User: The target is the bacterial nitrogen fixation protein NifQ: MSALHLSRPLLNAEQVWLASSHGLPNDRWLARMLASQRFGHSALPDGLGLTPADFEVLLQRHFPGLGQAPGAVLPAASHRRDDCQALEQLLLSHRAGNDPSETWMASILAHGCLGGDHLWYDLGLWSRDDLSALLASNFPALAEQNRFNMKWKKFLYRLLCAGRYCRSPSCQDCIEFSECFGPES

The starting nanobody, numbered sequentially rather than by an antibody scheme, is: ELQLVESGGGLVQAGGSLTVSCAASGFTFSINAMGWSRQAPGKERELVAMISSIGGISYADTVEGRFTISRDNAKNTLYLQMNSLKPEDTAMYYCVAFIFRLDPITVDYDEYWGQGTQVTVSG

Predicted starting complex, target first:
């Protein structure tokens, strides 16, 4: 599956988010993730996997038109393995350096990698092309390294093991974390 | 108590123009996103125009170029100027407020709807 079937409610939710945005980098992808999460089409934790403080800053920066920016208190619990932190660090070390939203995107992508499906689907994006564009914008060096279109979770975990970010005693443990690989592109 | 009261609907000939308005009370109007949704008999509700608290605007493809949304924060009033009206624009037009919950980690908004005002385009 390379693209999602789009319903009217999902399209309307994207419009709500985009109308509240200000044309910053990543606004469209964030709008799609948030719209998808509203309808349960995402594997991301609440707050896109960010801390309450970071998520509040993200909303204020990217969606200032929402108006009511409550000081939210988030549930503290989030399941994170050591390789989620390692994935986040891998992504951060390859950020483009053009916008602070890249740091939030690194955390969001790392949490999406904990899901059991294609990365773009687990993030609540609407297609693999969405994810490819997102990665080219935020992490261009990684996009260039995966120019032969390996599945993104497989690519990231293989790079983590090769780059000594893997905390597992074997690459098989890292591969098992990302064992669900959808069709090749 | 949050209230949204639409007015200005009526019968108009095809190609004509009409402005509907929405008087809002019971919440801080200036900081909330507002929109117009319409529903024709037997059809799904369609969000036709939206305006954010900072002036960001979006339109449905079906009305872009013909409809203009605006707001007057001093009067707590939302407007929809409808030009070049067609019979298929005949619908009940609802004012909608999009109010985000105090818990943004679940990141959802509630939709509050007025009673609607009927727009009928003849011809």
């Amino acid at each position: 599956m390379s693209a999602l079937h789009l319903s009217r409610p999902l399209l309307n939710a994207e419009q709500v988010w985009l109308a509240s945005s200000h044309g910053l980098p990543n606004d469209r992808w964030l709008a799609r993730m948030l719209a998808s999460q509203r309808f349960g089409h995402s594997a991301l934790p609440d707050g896109l996997g960010l801390t309450p403080a970071d998520f509040e800053v993200l909303l204020q920066r990217h969606f200032p038109g929402l108006g009511q920016a409550p000081g939210a208190v988030l549930p503290a619990a989030s399941h994170r393995r050591d390789d989620c932190q390692a994935l986040e660090q891998l992504l951060l070390s390859h950020r483009a350096g053009n916008d602070p939203s890249e740091t939030w995107m690194a955390s969001i992508l790392a949490h999406g990698c904990l899901g059991g499906d294609h990365l773009w689907y687990d993030l609540g994006l609407w297609s693999r092309d969405d994810l490819s564009a997102l990665l080219a914008s935020n992490f261009p060096a990684l996009a260039e390294q995966n120019r032969f279109n390996m599945k993104w979770k497989k690519f990231l975990y293989r790079l983590l093991c090769a780059g000594r970010y893997c905390r597992s005693p074997s690459c098989q443990d890292c591969i098992e974390f990302s064992e669900c690989f959808g069709p090749e592109s | 108590e949050l209230q949204l009261v639409e007015s200005g609907g009526g019968l108009v000939q095809a190609g004509g123009s009409l402005t509907v308005s929405c008087a809002a009370s019971g919440f801080t109007f200036s900081i909330n996103a507002m929109g117009w949704s319409r529903q024709a008999p037997g059809k799904e509700r369609e969000l036709v125009a939206m305006i954010s608290s900072i002036g960001g605007i979006s339109y449905a493809d079906t009305v872009e170029g013909r409809f203009t949304i605006s707001r007057d924060n001093a009067k707590n009033t939302l407007y929809l100027q409808m030009n070049s009206l067609k019979p298929e624009d005949t619908a009940m037009y609802y004012c909608v407020a999009f109010i985000f919950r105090l818990d943004p980690i679940t990141v959802d908004y509630d939709e509050y709807w007025g009673q609607g005002t009927q727009v009928t385009v003849s011809g």

Advisor: Each effect rests on a computed assessment of the interface, so structures and outcomes alike are predicted, not measured.

User: The first step is p.Asp108Leu/p.Tyr109Asn in the binder's CDR3. Asp108 forms a salt bridge with target Arg38, while Tyr109 lies against target Val16 and Arg38, hydrogen-bonding to the latter through its backbone. Is my colleague right to expect poorer binding?

Advisor: Yes, predicted binding is far poorer, and no reliable pose emerges. Losing both the charge pair and the aromatic ring probably hurts, but their effects cannot be separated here. The starting design remains the incumbent, the best so far.

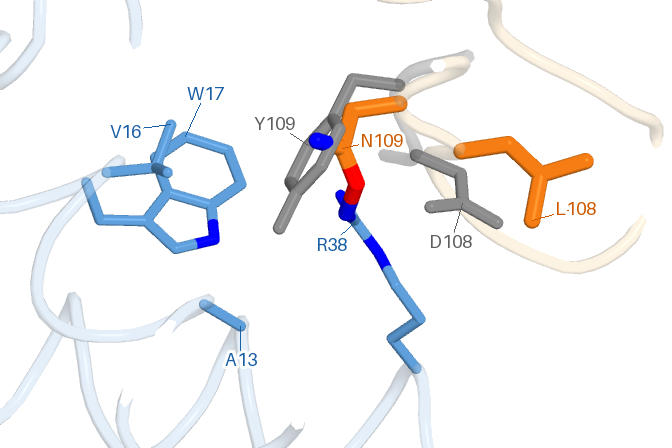
The p.Asp108Leu/p.Tyr109Asn substitutions, with old side chains gray, new ones orange, and target Ala13, Val16, Trp17 and Arg38 blue. In every panel, a dashed line is a polar contact in that particular model; only those that persist from model to model count as bonds in the text.

User: Glu111 in CDR3 only grazes target Arg38. Does p.Glu111Asp retain less affinity than the incumbent?

Advisor: No, it is predicted to retain about the same, so the incumbent stays. Aspartate also grazes Arg38, suggesting that either acid suits this marginal contact. New hydrogen bonds from binder Arg45 to target Asn12 and binder Ser58 to target Gln15 bring no evident advantage.

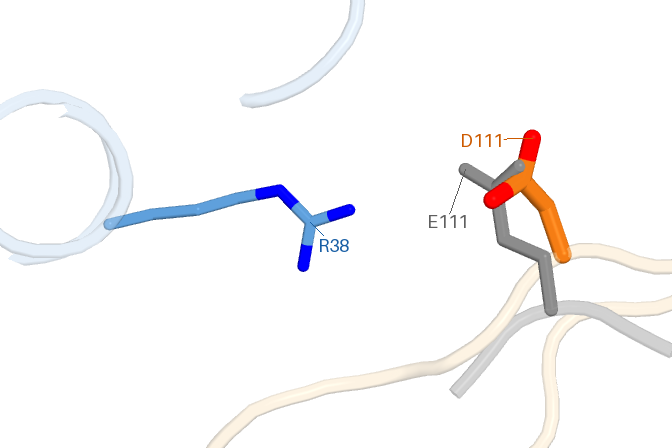
The p.Glu111Asp substitution beside target Arg38.

User: With p.Tyr109Thr alone, replacing the ring against target Val16 and Arg38, does the nanobody bind less or more avidly?

Advisor: Far less avidly, by prediction, and it cannot be placed with confidence. Threonine keeps a hydroxyl but probably cannot cover the surface that the ring does. Tyr109 stays.

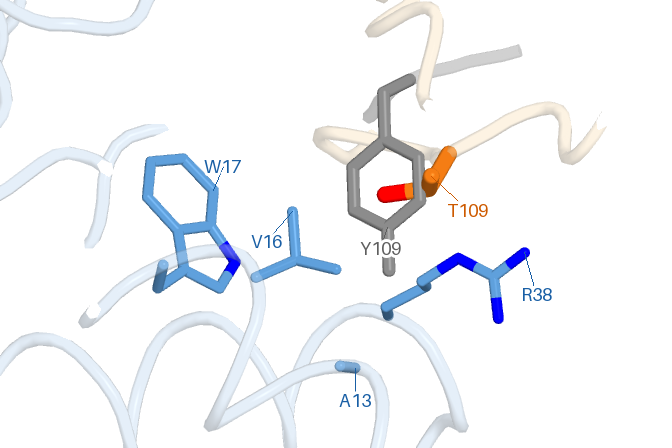
The p.Tyr109Thr substitution with target Ala13, Val16, Trp17 and Arg38.

User: In CDR3, Phe100 touches target Trp17 and Leu66, while Ile105 touches target Asp46 and shares a backbone hydrogen bond with Gly47. Real talk, is p.Phe100Tyr/p.Ile105Thr bad news for binding?

Advisor: No, good news: predicted binding rises, and this becomes the incumbent. Tyr100 rests against target Leu59, and Thr105 has no lasting contact. Binder Ser52, Ser53 and Tyr109 gain packing with target Ser20, Gly65 and Leu66, respectively, while binder Leu102 leaves target Pro70. The more polar pair may let the loop settle differently, but this step credits neither substitution alone.

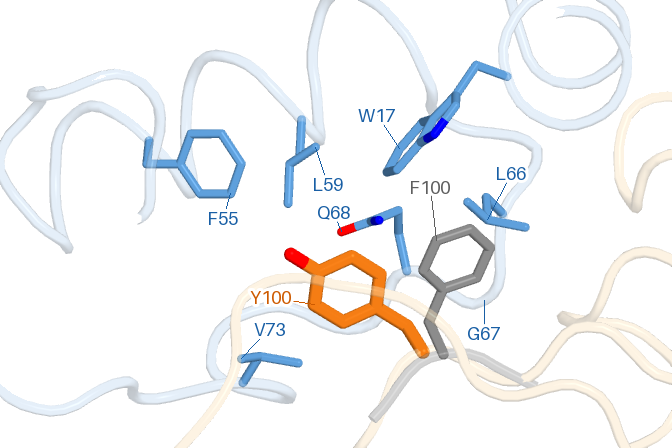
The p.Phe100Tyr substitution among target residues including Trp17, Phe55, Leu59 and Leu66.

User: Gly56 in CDR2 brushes target Ala19, and binder Tyr100 meets target Leu59. Does p.Gly56Arg/p.Tyr100Phe push affinity up or down?

Advisor: Down, in the prediction, so neither is kept. Arg56 touches Ala19 and hydrogen-bonds to the backbone of target Leu18, while Phe100 returns to target Trp17 and Leu66. Binder Ser52 and Ser53 lose their recently gained packing. Tyrosine's hydroxyl may help seat the binder, though the bulky arginine could equally cause the decline.

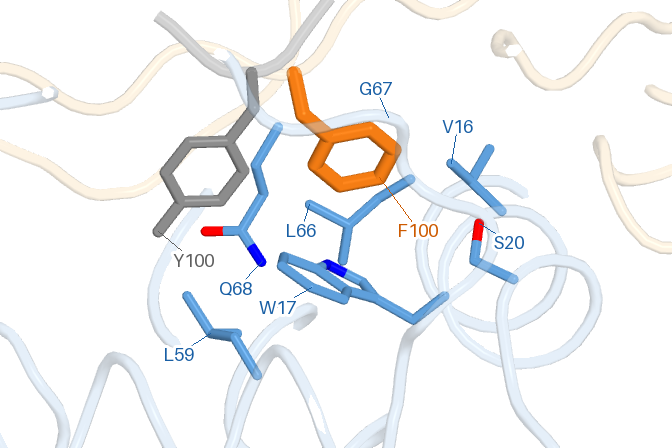
The p.Tyr100Phe substitution near target Trp17, Ser20, Leu59 and Leu66.

User: In CDR2, Ser52 hydrogen-bonds to the backbone of target Ala19 and nestles against Ser20 and Gly65. Binder Ser58 skims target Gln15 and Ala19. Is it true, as my colleague thinks, that p.Ser52Tyr/p.Ser58Met binds more poorly?

Advisor: Yes, computed binding is much poorer, with no trustworthy pose, and the incumbent stands. Tyrosine may be too large for the space around position 52, although methionine could contribute.

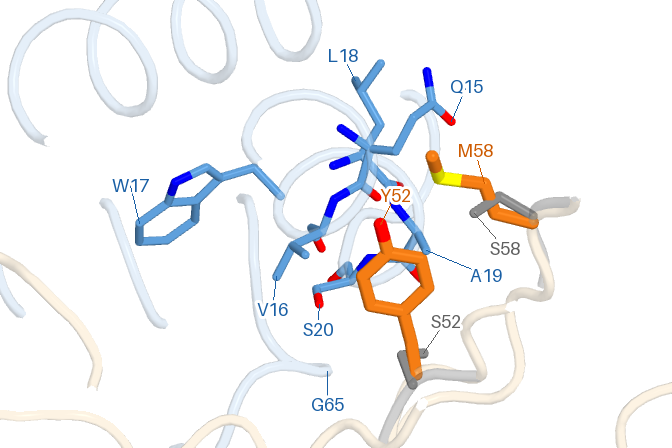
The p.Ser52Tyr/p.Ser58Met variant laid onto the incumbent's pose, near target Gln15, Ala19, Ser20 and Gly65.

User: Binder Thr105 has no persistent partner on the target. Does the reversal p.Thr105Ile retain less affinity?

Advisor: Yes, it is predicted to retain less, so threonine stays. Isoleucine only brushes target Asp46, and binder Ser53 loses its packing against target Gly65. This isolates a benefit of threonine when Tyr100 is present. A smaller, polar side chain may better suit the loop's shape or its exposure to water.

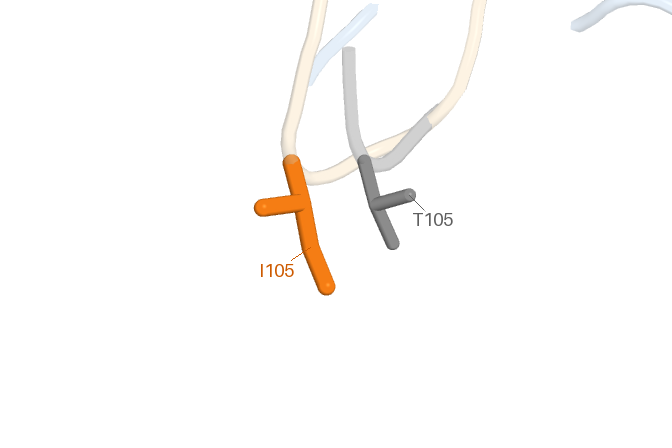
The p.Thr105Ile substitution, with no target residue close enough to be drawn.

User: Take p.Ser52Leu, at the serine that bonds to target Ala19 and touches Ser20 and Gly65. Does this variant bind less or more avidly?

Advisor: Much less avidly, as modelled, and its placement is uncertain. Leucine adds bulk and removes the hydrogen-bonding hydroxyl. Together with the tyrosine variant, this suggests that a small polar residue fits best so close to the target's backbone. Ser52 stays.

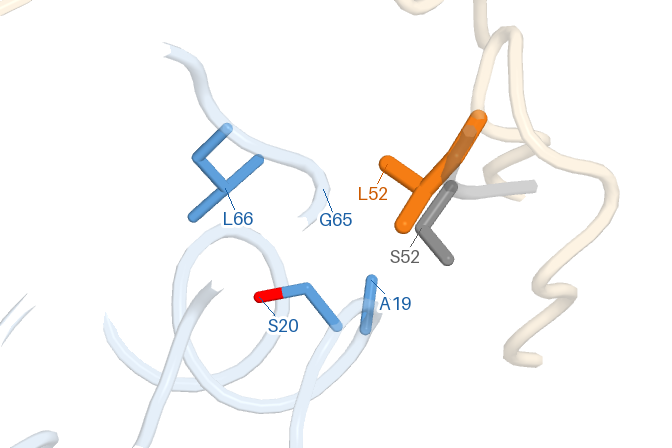
The p.Ser52Leu substitution with target Ala19, Ser20, Gly65 and Leu66.

User: Ser53 in CDR2 touches and hydrogen-bonds to target Gly65. Binder Tyr109 now contacts target Val16, Trp17, Arg38 and Leu66. Is p.Ser53Tyr/p.Tyr109Asn bad news?

Advisor: Yes, predicted binding suffers badly, and both are dropped. There is no dependable pose to inspect. Losing the Tyr109 ring could suffice, given the threonine result there, so this says little about position 53.

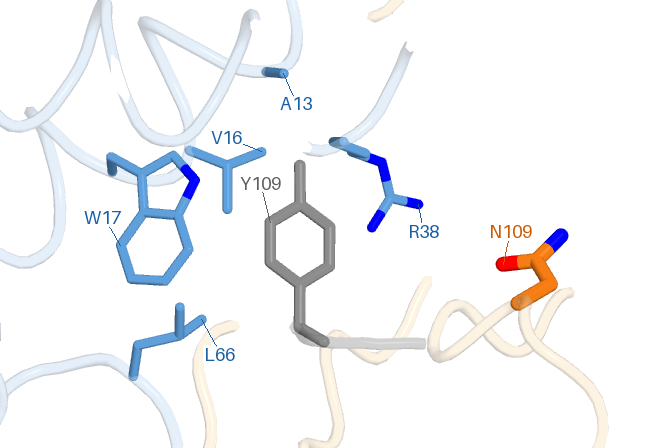
The p.Tyr109Asn substitution, with the variant laid onto the incumbent's pose, near target Val16, Trp17, Arg38 and Leu66.

User: Asp103 in CDR3 makes no stable contact with the target. In your view, does p.Asp103Gly push affinity up or down?

Advisor: Up, by prediction, making it the incumbent. Glycine makes no stable contact either, but the pose shifts. Framework Glu44 reaches target Arg8, the backbone of framework Leu47 hydrogen-bonds to target Asn12, and binder Ser58 meets target Ala19. Binder Ser52 leaves target Ser20, and binder Ser53 loses its packing and backbone-to-backbone bond with target Gly65. The benefit is presumably indirect, through greater loop flexibility or removal of a charge.

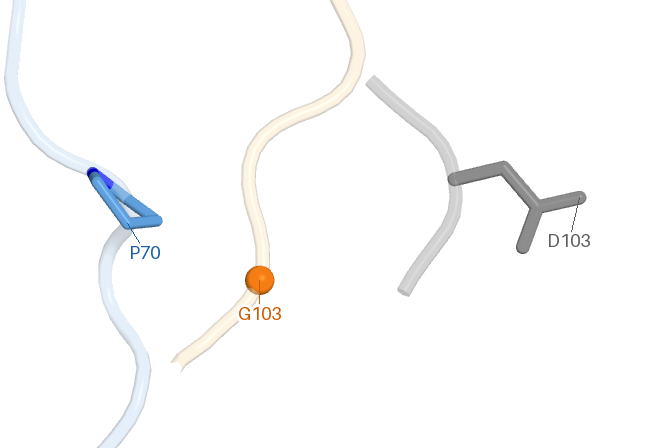
The p.Asp103Gly substitution near target Pro70, with the old binder laid onto the new pose.

User: Met50 in CDR2 lies against target Val16 and Ala19, and binder Asp108 pairs with target Arg38. My colleague expects p.Met50Tyr/p.Asp108Met to bind more poorly. Is that so?

Advisor: Yes, far more poorly in the prediction, so the incumbent holds. No convincing pose is found. A rigid ring may fit worse than flexible methionine, and position 108 loses its charge, but either change could dominate.

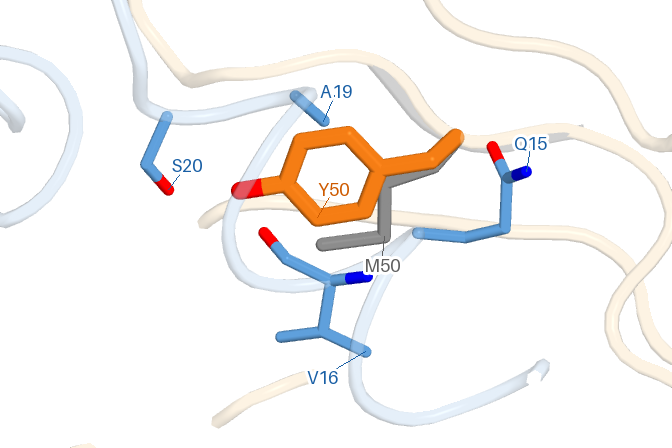
The p.Met50Tyr substitution, with the variant laid onto the incumbent's pose, near target Gln15, Val16, Ala19 and Ser20.

User: Thr106 in CDR3 rests against target Asp46. Does p.Thr106Arg retain less affinity?

Advisor: No, predicted affinity is about the same, and the incumbent stays. Arginine lies against target Leu74 instead of pairing with Asp46, while binder Glu44 and Ser58 lose their packing with target Arg8 and Ala19. The gain and losses may roughly cancel.

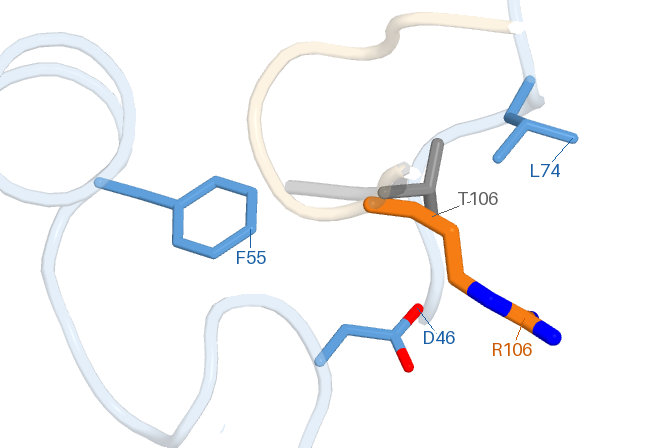
The p.Thr106Arg substitution with target Asp46, Phe55 and Leu74.

User: What about p.Met50Trp alone, at the methionine covering target Val16 and Ala19? Does it bind less or more avidly?

Advisor: Far less avidly, as computed, so Met50 stays. Tryptophan keeps Ala19 and touches target Gln15, hydrogen-bonding to its backbone, but loses Val16. The contacts recently gained by binder Glu44, Leu47 and Ser58 also disappear. A large ring probably sits poorly against this helix, which also fits the tyrosine variant.

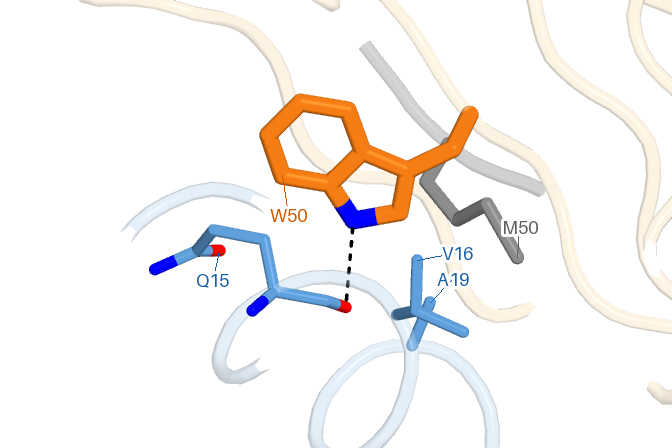
The p.Met50Trp substitution with target Gln15, Val16 and Ala19.

User: Binder Asp108 holds the salt bridge to target Arg38. Frankly, is p.Asp108Trp bad news?

Advisor: Yes, predicted binding suffers greatly, and aspartate is kept. The pose shifts, with tryptophan against target Trp17, Phe55 and Leu74. Binder Ser52 regains target Ser20, but the salt bridge goes, as do those same Glu44, Leu47 and Ser58 contacts. Hydrophobic packing apparently cannot replace the charge pair, consistent with the variants carrying leucine or methionine here.

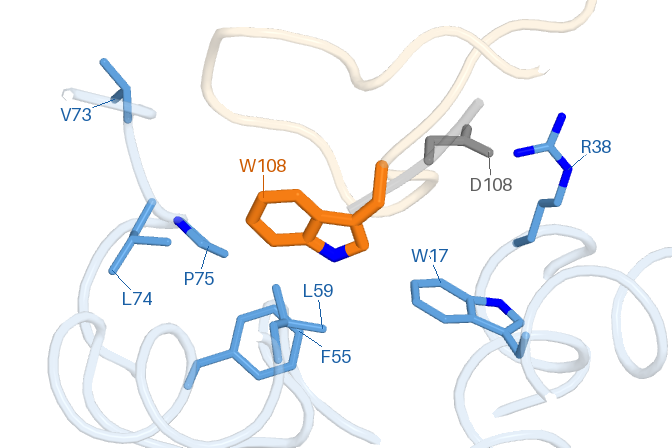
The p.Asp108Trp substitution near target Trp17, Arg38, Phe55 and Leu74.

User: Binder Ser53 now only grazes target Gly65. Does p.Ser53Leu push affinity up or down?

Advisor: Up, in the prediction, and it becomes the incumbent. Leucine has no consistent contact with the target, so the contacts do not explain the gain.

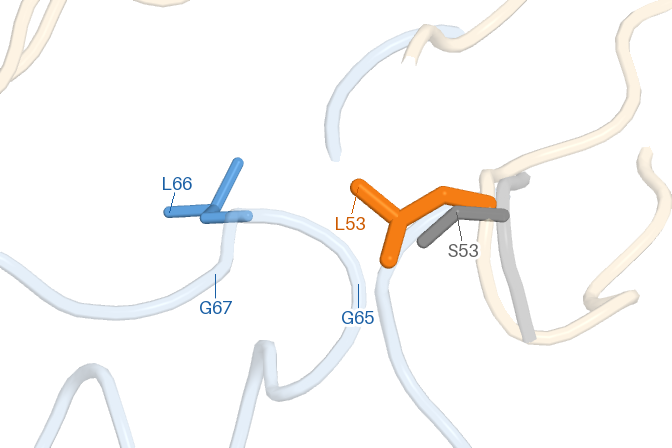
The p.Ser53Leu substitution with target Gly65, Leu66 and Gly67.

User: Which design ranks best overall, and what does this target want from a binder?

Advisor: The best carries p.Ser53Leu/p.Phe100Tyr/p.Asp103Gly/p.Ile105Thr, with a confidently modelled interface and far better predicted binding than the start. Its sequence is: ELQLVESGGGLVQAGGSLTVSCAASGFTFSINAMGWSRQAPGKERELVAMISLIGGISYADTVEGRFTISRDNAKNTLYLQMNSLKPEDTAMYYCVAFIYRLGPTTVDYDEYWGQGTQVTVSG

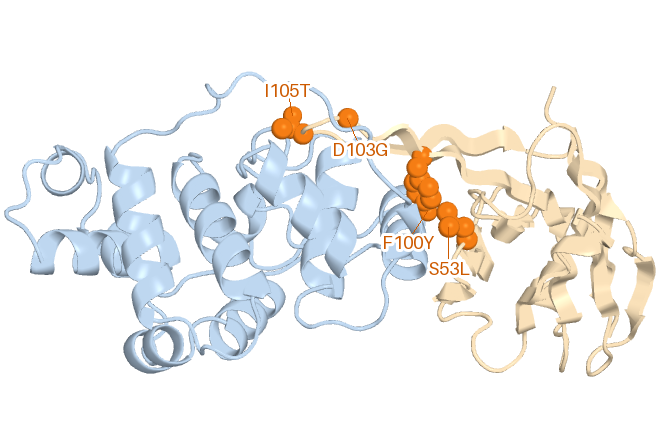
The whole final complex, with the target pale blue, the binder pale orange and side chains that differ from the start as orange spheres.

The predictions favor a binder that holds target Arg38 with acidic Asp108 and aromatic Tyr109, which also covers target Val16 and Trp17. Along the target helix bearing Val16 and Ala19, they favor flexible, hydrophobic Met50 and small, hydrogen-bonding Ser52.

In the best design, binder Tyr100 touches target Val16, Trp17 and Leu66 and hydrogen-bonds to Ser20, though its own benefit is never isolated. Binder Ile54, Phe98 and Val107 add hydrophobic packing, and framework Glu46 forms a salt bridge with target Arg8, but no step tests them.

Elsewhere on the binder, the predictions favor Leu53, Gly103 and Thr105, which in this design touches target Asp46 and Pro52 and bonds to the Gly47 backbone. They argue against aromatic bulk at 50, large side chains at 52, hydrophobic replacements for the acid at 108 and small polar replacements for the ring at 109.